User: I have a nanobody design against a DRBM domain-containing protein from Rhizoctonia solani.

Target: MTDSEFNRRPGGYRFPAFTSPAHTWSSVVQEWADRKRIHIDFRIYESGPPHALTFTAIPSINGVLHPEYQGVGSNVRVAKNQASERIGHSGHC

Starting design: QVQLQESGGGLVQAGGSLRLSCAASGNIDVRYSMGWYRQAPGKEREFVAAILKGGSIDYADSVKGRFTISRDNAKNTVYLQMNSLKPEDTAVYYCASLRYGYWGQGTQVTVSS

Co-folded model of the target and the binder:
Amino acid sequence: MTDSEFNRRPGGYRFPAFTSPAHTWSSVVQEWADRKRIHIDFRIYESGPPHALTFTAIPSINGVLHPEYQGVGSNVRVAKNQASERIGHSGHC
Amino acid sequence: QVQLQESGGGLVQAGGSLRLSCAASGNIDVRYSMGWYRQAPGKEREFVAAILKGGSIDYADSVKGRFTISRDNAKNTVYLQMNSLKPEDTAVYYCASLRYGYWGQGTQVTVSS
């Protein structure tokens, strides 16, 4: 467990229902971050053979890297979305 | 909005050549890993060629020595030069941005015997 201000937050944010194509974990977690004045970015790594590249997105929350919330996918959008889902389910939003 | 647009497909006799182009726009930067794939009727889409962020290039065994992938960063465009074409190369060819997960609509290549 990363020692961070985020991991000490009490949580309790209610995410909206996913009722449109604009509602992804990436979009709803970014909206939460904007409302709370929290900066999120991602370090992106690619690995694997050219025909099956895998992307890993490790979130940085207010400058603190959180490998425990990393996402993996066939492209950066999928990887970031999985990472955002893990942030959203962390209990600290 | 279309972010990858293939062109250059067509009908060609066996032994001939075609050059496919893939123009990228929007947030797609062809300096990141880009690839060409193809899908023949009734078959799964298969890998043809890729050029990685670092410049490394790889080809499917079936096209090695006949096909060449390249890119022009200034034009934000990727190319596939296809030489010594065979009827089994007949397929819809797709350009893909692997980093961003975008695919073009495809261009038909038909190689007659």

How does it sit on the target?

Advisor: The prediction finds no reliable placement for it. Every structure and binding effect here is computed rather than measured, and may be mistaken. Residues are numbered sequentially along each chain, without an antibody numbering scheme.

User: Would R99Y, in the binder's CDR3, be a step backward?

Advisor: No, it is a predicted step forward. The binder now takes a defined position, with Tyr99 against the target's Ile44, Phe55 and Val76 and a hydrogen bond joining its backbone to that of Val76. An aromatic ring probably suits this hydrophobic patch better than charged arginine. This variant becomes the baseline, the best design so far, on which the next round builds.

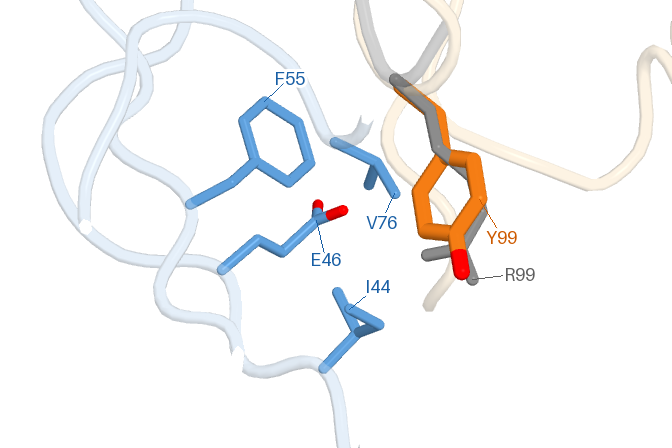
R99Y beside target Ile44, Glu46, Phe55 and Val76, with the old side chain gray, the new one orange and target residues blue. Here and below, any dashes link polar atoms that lie close in one sampled model; some don't hold up in repeat predictions, and the text doesn't count them.

User: So if I introduce L52M in CDR2, does binding go down?

Advisor: Yes, predicted binding drops sharply. Leu52 rests on the target's loop residues Pro50 and Leu53, whereas with methionine the binder cannot be placed reliably. Both are hydrophobic, so leucine's branched shape may matter. Leu52 stays.

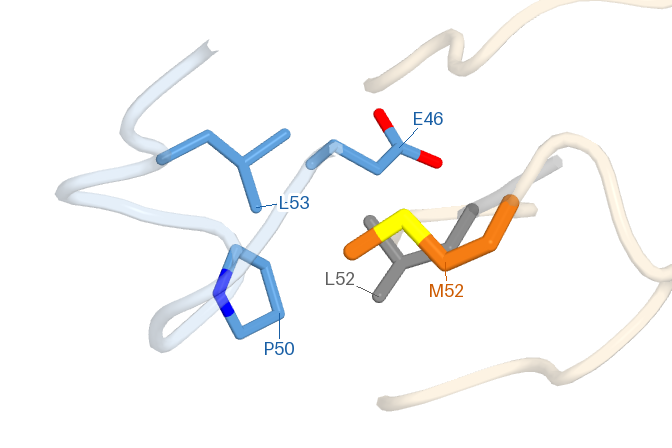
L52M beside target Glu46, Pro50 and Leu53.

User: Is it correct to say that D58G, also in CDR2, outperforms the baseline?

Advisor: Yes, it is predicted to bind better. Asp58 lies against the target's Pro50, which glycine only grazes. Removing the side chain may give that loop room to settle against neighboring binder residues. D58G joins R99Y in the baseline.

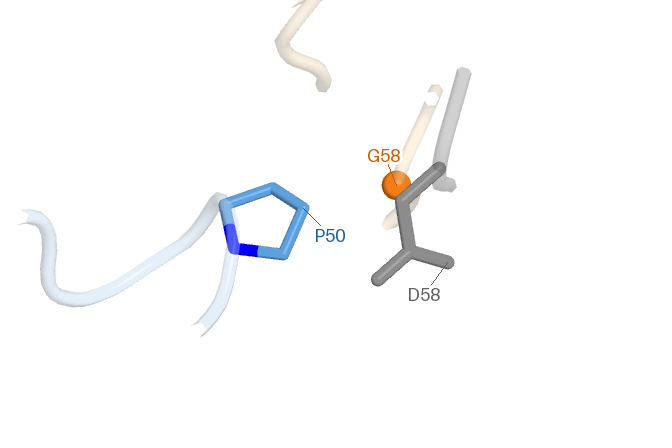
D58G beside target Pro50.

User: Verdict on G58W?

Advisor: Detrimental to predicted binding. Tryptophan makes fuller contact with the target's Pro50 than glycine does, but the binder's Leu52 loses its hold on Pro50 and Leu53. The bulky ring seems to displace more useful packing, so Gly58 stays.

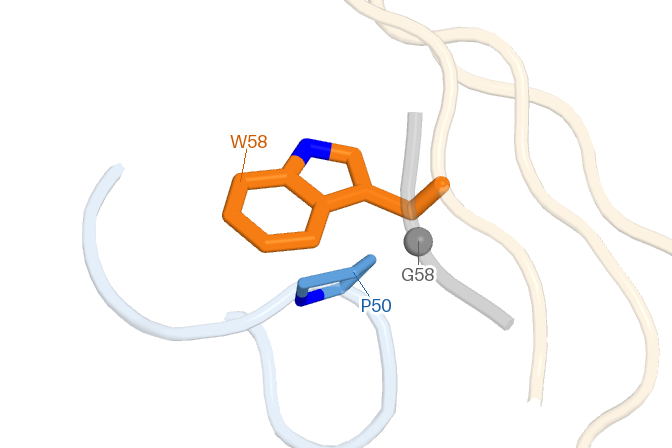
G58W beside target Pro50.

User: Would Y100R, in CDR3, be a step backward?

Advisor: Yes, modelled binding worsens greatly. Both residues hydrogen-bond through their backbone to the target's Arg77, so the contacts don't explain the loss. A positive charge near Arg77 might be unfavorable, but that is an inference. The baseline is unchanged.

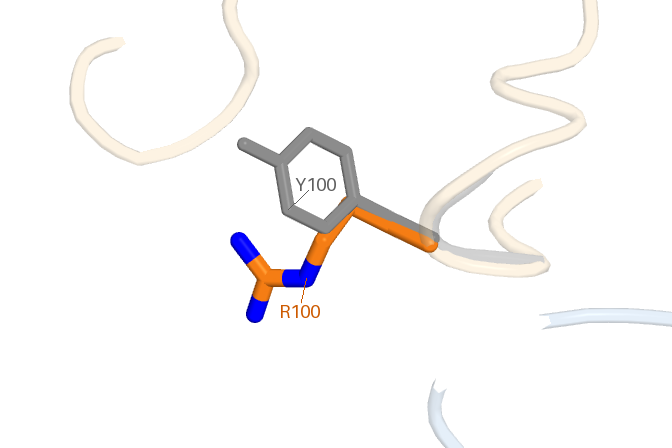
Y100R, with no target residue close enough to be drawn.

User: If I introduce A50D in CDR2, does binding go down?

Advisor: Yes, it falls steeply in the prediction. The binder's Ala50 sits against the target's Pro50, and with aspartate no dependable pose emerges. Burying a carboxylate against a nonpolar ring is likely costly. Alanine is kept.

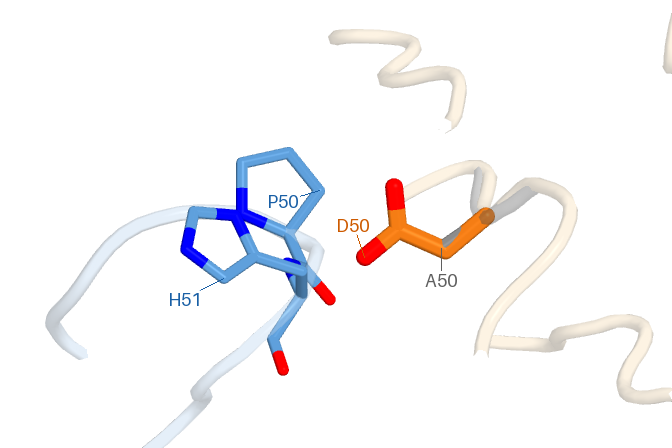
A50D, with the variant laid onto the earlier design's pose, beside target Pro50 and His51.

User: Does L98P, in CDR3, outperform the baseline?

Advisor: No, it is predicted to underperform. Leu98 contacts the target's Leu53. Proline keeps that contact and adds Phe55, but the binder's Gly101 loses its backbone hydrogen bond to target Arg77. Proline's constrained backbone may reshape CDR3 at that bond's expense. Leu98 remains.

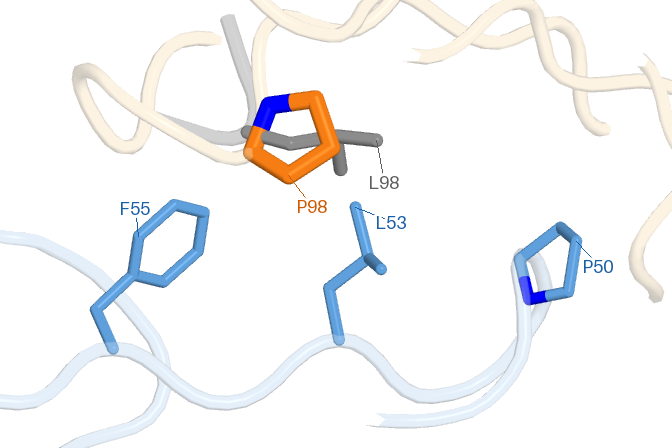
L98P beside target Pro50, Leu53 and Phe55.

User: Verdict on G101Y, further along CDR3?

Advisor: Strongly detrimental, by the prediction. Gly101 bonds through its backbone to the target's Arg77, while the tyrosine variant has no convincing placement. The loop may need glycine's small size or its unusual backbone angles here, and the baseline keeps it.

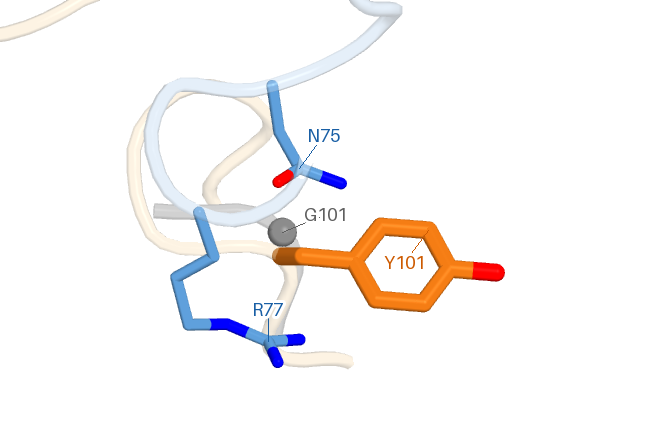
G101Y, with the variant laid onto the earlier design's pose, beside target Asn75 and Arg77.

User: Would Y100F set this binder back?

Advisor: Yes, predicted binding worsens. The substitution removes only tyrosine's hydroxyl, and the backbone hydrogen bond to the target's Arg77 persists, so the contacts offer no cause. Phenylalanine is not adopted.

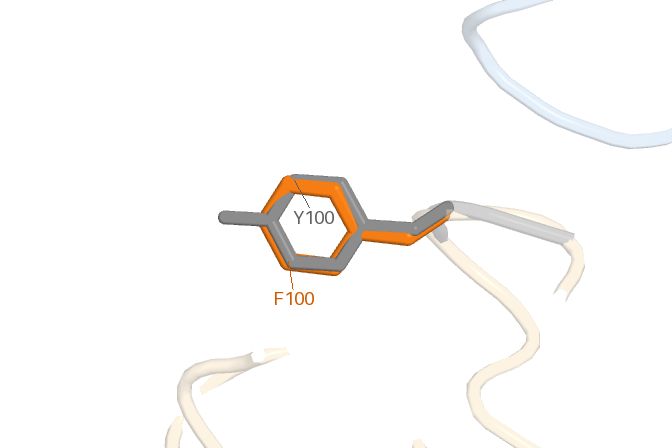
Y100F, with no target residue near enough to be shown.

User: So if I introduce L52N, does binding go down?

Advisor: Yes, it is expected to drop a long way. Leucine's packing against the target's Pro50 and Leu53 gives way to a glancing contact with Glu46. Asparagine is similar in size but polar, probably a poor match for that nonpolar surface. Leu52 stays.

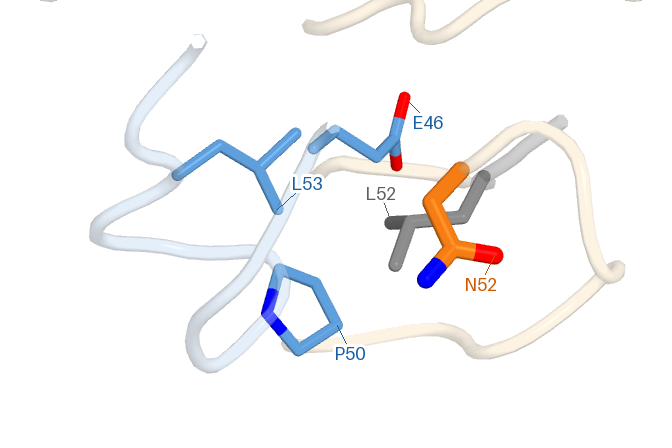
L52N beside target Glu46, Pro50 and Leu53.

User: Is it correct that L52S outperforms the baseline?

Advisor: No, its computed binding is far weaker. Serine also gives up the target's Pro50 and Leu53 and merely brushes Glu46. It appears too short and polar to stand in for leucine, so the baseline holds.

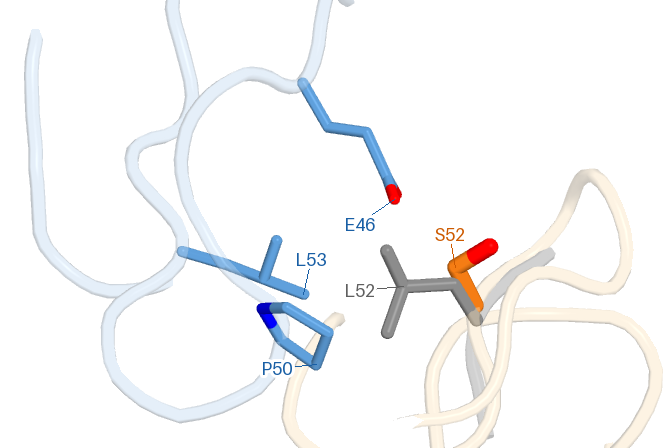
L52S beside target Glu46, Pro50 and Leu53.

User: Verdict on Y100L?

Advisor: Beneficial to predicted binding. Leucine makes the same backbone hydrogen bond to the target's Arg77 as tyrosine, leaving the gain unexplained by contacts. A smaller, uncharged side chain may suit the loop better than either aromatic ring or arginine. Y100L enters the baseline alongside R99Y/D58G.

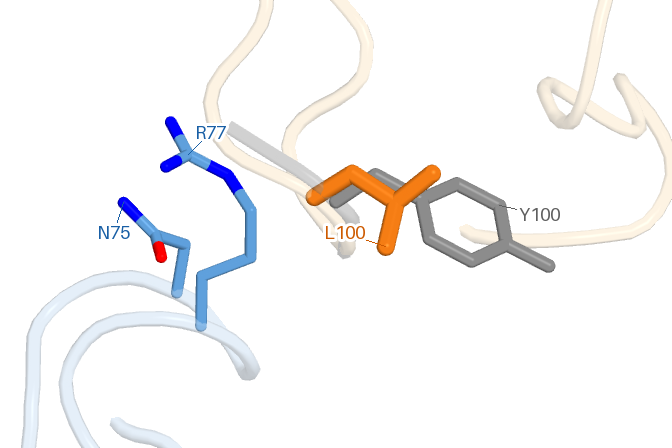
Y100L beside target Asn75 and Arg77.

User: Would G58D, restoring the starting residue, be a step backward?

Advisor: Yes, a large one in the prediction. Aspartate presses on the target's Pro50 where glycine hardly reaches it, and the binder's framework residue Phe47 loses its contact with that proline. As with tryptophan, a side chain here seems to compete with a neighbor's packing. Gly58 is retained.

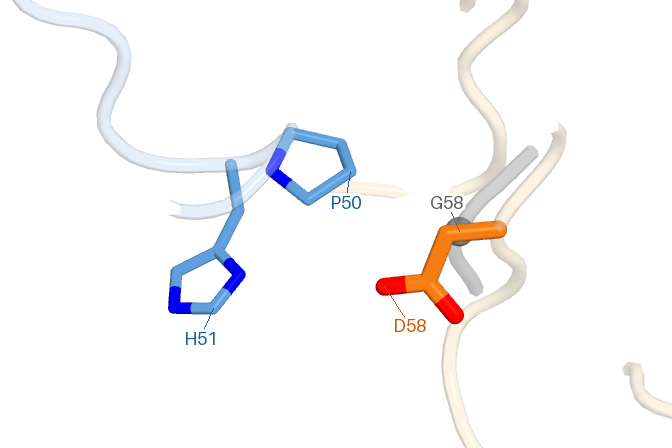
G58D beside target Pro50 and His51.

User: If I introduce Y99F, does binding go down?

Advisor: Yes, modelled binding drops sharply. In the current baseline, Tyr99 lies on the target's Phe55 and Val76. Phenylalanine keeps both, preserves the backbone bond to Val76 and also reaches Ile44. The hydroxyl therefore seems to matter, though these contacts don't show why. Tyr99 stays.

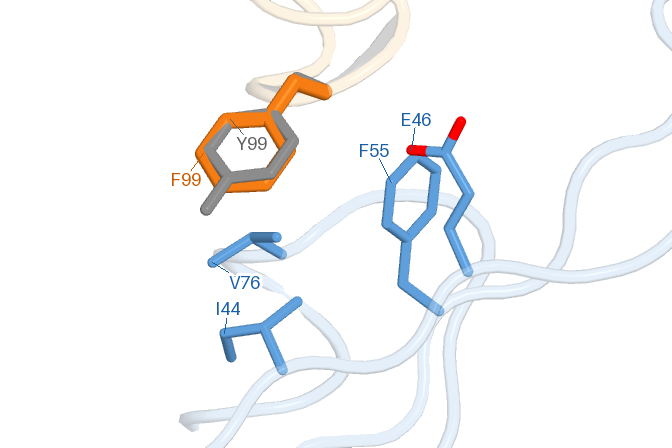
Y99F beside target Ile44, Glu46, Phe55 and Val76.

User: Is it fair to say that L52E outperforms the baseline?

Advisor: No, it underperforms by a wide predicted margin. Leucine's contacts with the target's Pro50 and Leu53 disappear, and glutamate puts a negative charge near target Glu46. Repulsion likely compounds the lost packing. Leucine is kept.

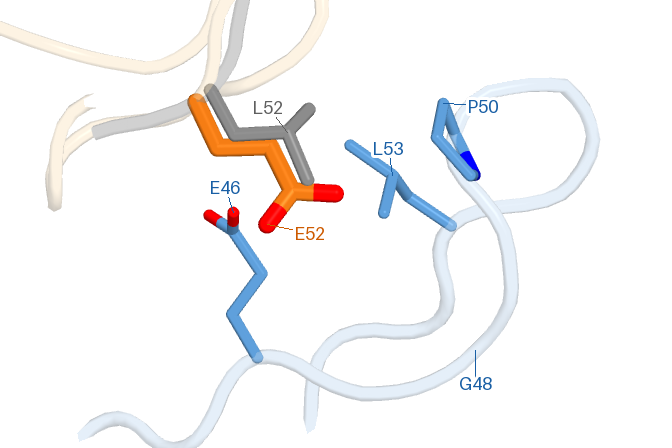
L52E beside target Glu46, Gly48, Pro50 and Leu53.

User: Verdict on Y99E?

Advisor: Highly detrimental to computed binding. The binder adopts a different pose, with Glu99 against the target's Tyr45. Tyrosine's packing on Phe55 and Val76 is gone, as is the backbone bond to Val76. As with the starting arginine, a charged side chain seems ill suited to that hydrophobic patch. The baseline stands.

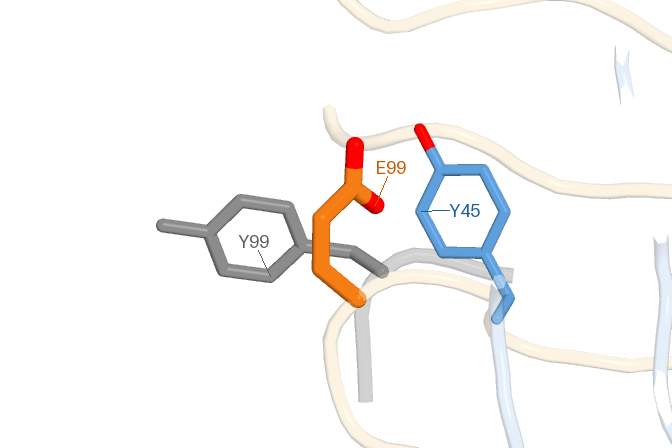
Y99E, with the old binder laid onto the new pose, beside target Tyr45.

User: Which design comes out best overall?

Advisor: The one carrying D58G/R99Y/Y100L. It is predicted to bind far better than the start, and its interface is modelled with confidence.

Final design: QVQLQESGGGLVQAGGSLRLSCAASGNIDVRYSMGWYRQAPGKEREFVAAILKGGSIGYADSVKGRFTISRDNAKNTVYLQMNSLKPEDTAVYYCASLYLGYWGQGTQVTVSS

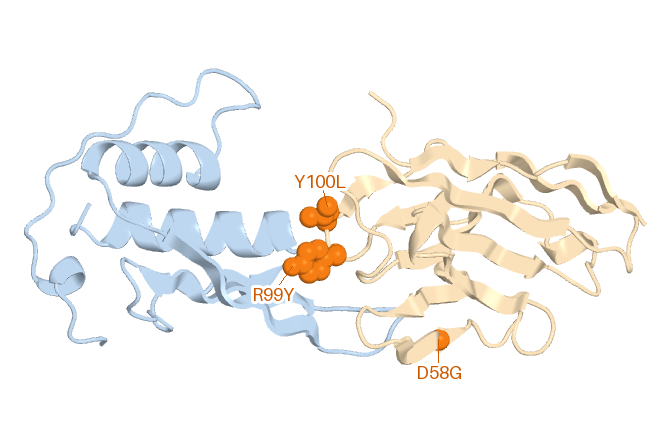
The whole final complex, with the target pale blue, the binder pale orange and the side chains that differ from the start as orange spheres.

User: What does this target want from a binder?

Advisor: The predictions favor a binder that engages two neighboring areas. One is the target loop carrying Pro50, His51 and Leu53, which is met by nonpolar side chains. The binder's Phe47, Ala50 and Leu52 gather around Pro50, Phe47 also meets His51, and Leu52 and Leu98 cover Leu53. Leucine is preferred at binder position 52 even over methionine, and glycine at 58 apparently leaves room for this cluster. Nearby, the binder's Ser33 in CDR1 hydrogen-bonds to target Glu46.

The other area, the target's Phe55, Val76 and Arg77, is met by CDR3. Here the predictions favor tyrosine at 99, hydroxyl included, leucine at 100 and glycine at 101. Their backbone bonds to Val76 and Arg77, while the binder's Tyr102 lies against Arg77. No round varies Ser33, Phe47 or Tyr102, so their roles rest on the modelled structure alone.

The predictions disfavor aspartate at binder position 50, polar or acidic residues at 52, aspartate or tryptophan at 58, proline at 98, charge at 99, arginine or aromatic rings at 100, and bulk at 101. They also warn against gaining a contact at one position while losing a neighbor's packing or a backbone hydrogen bond.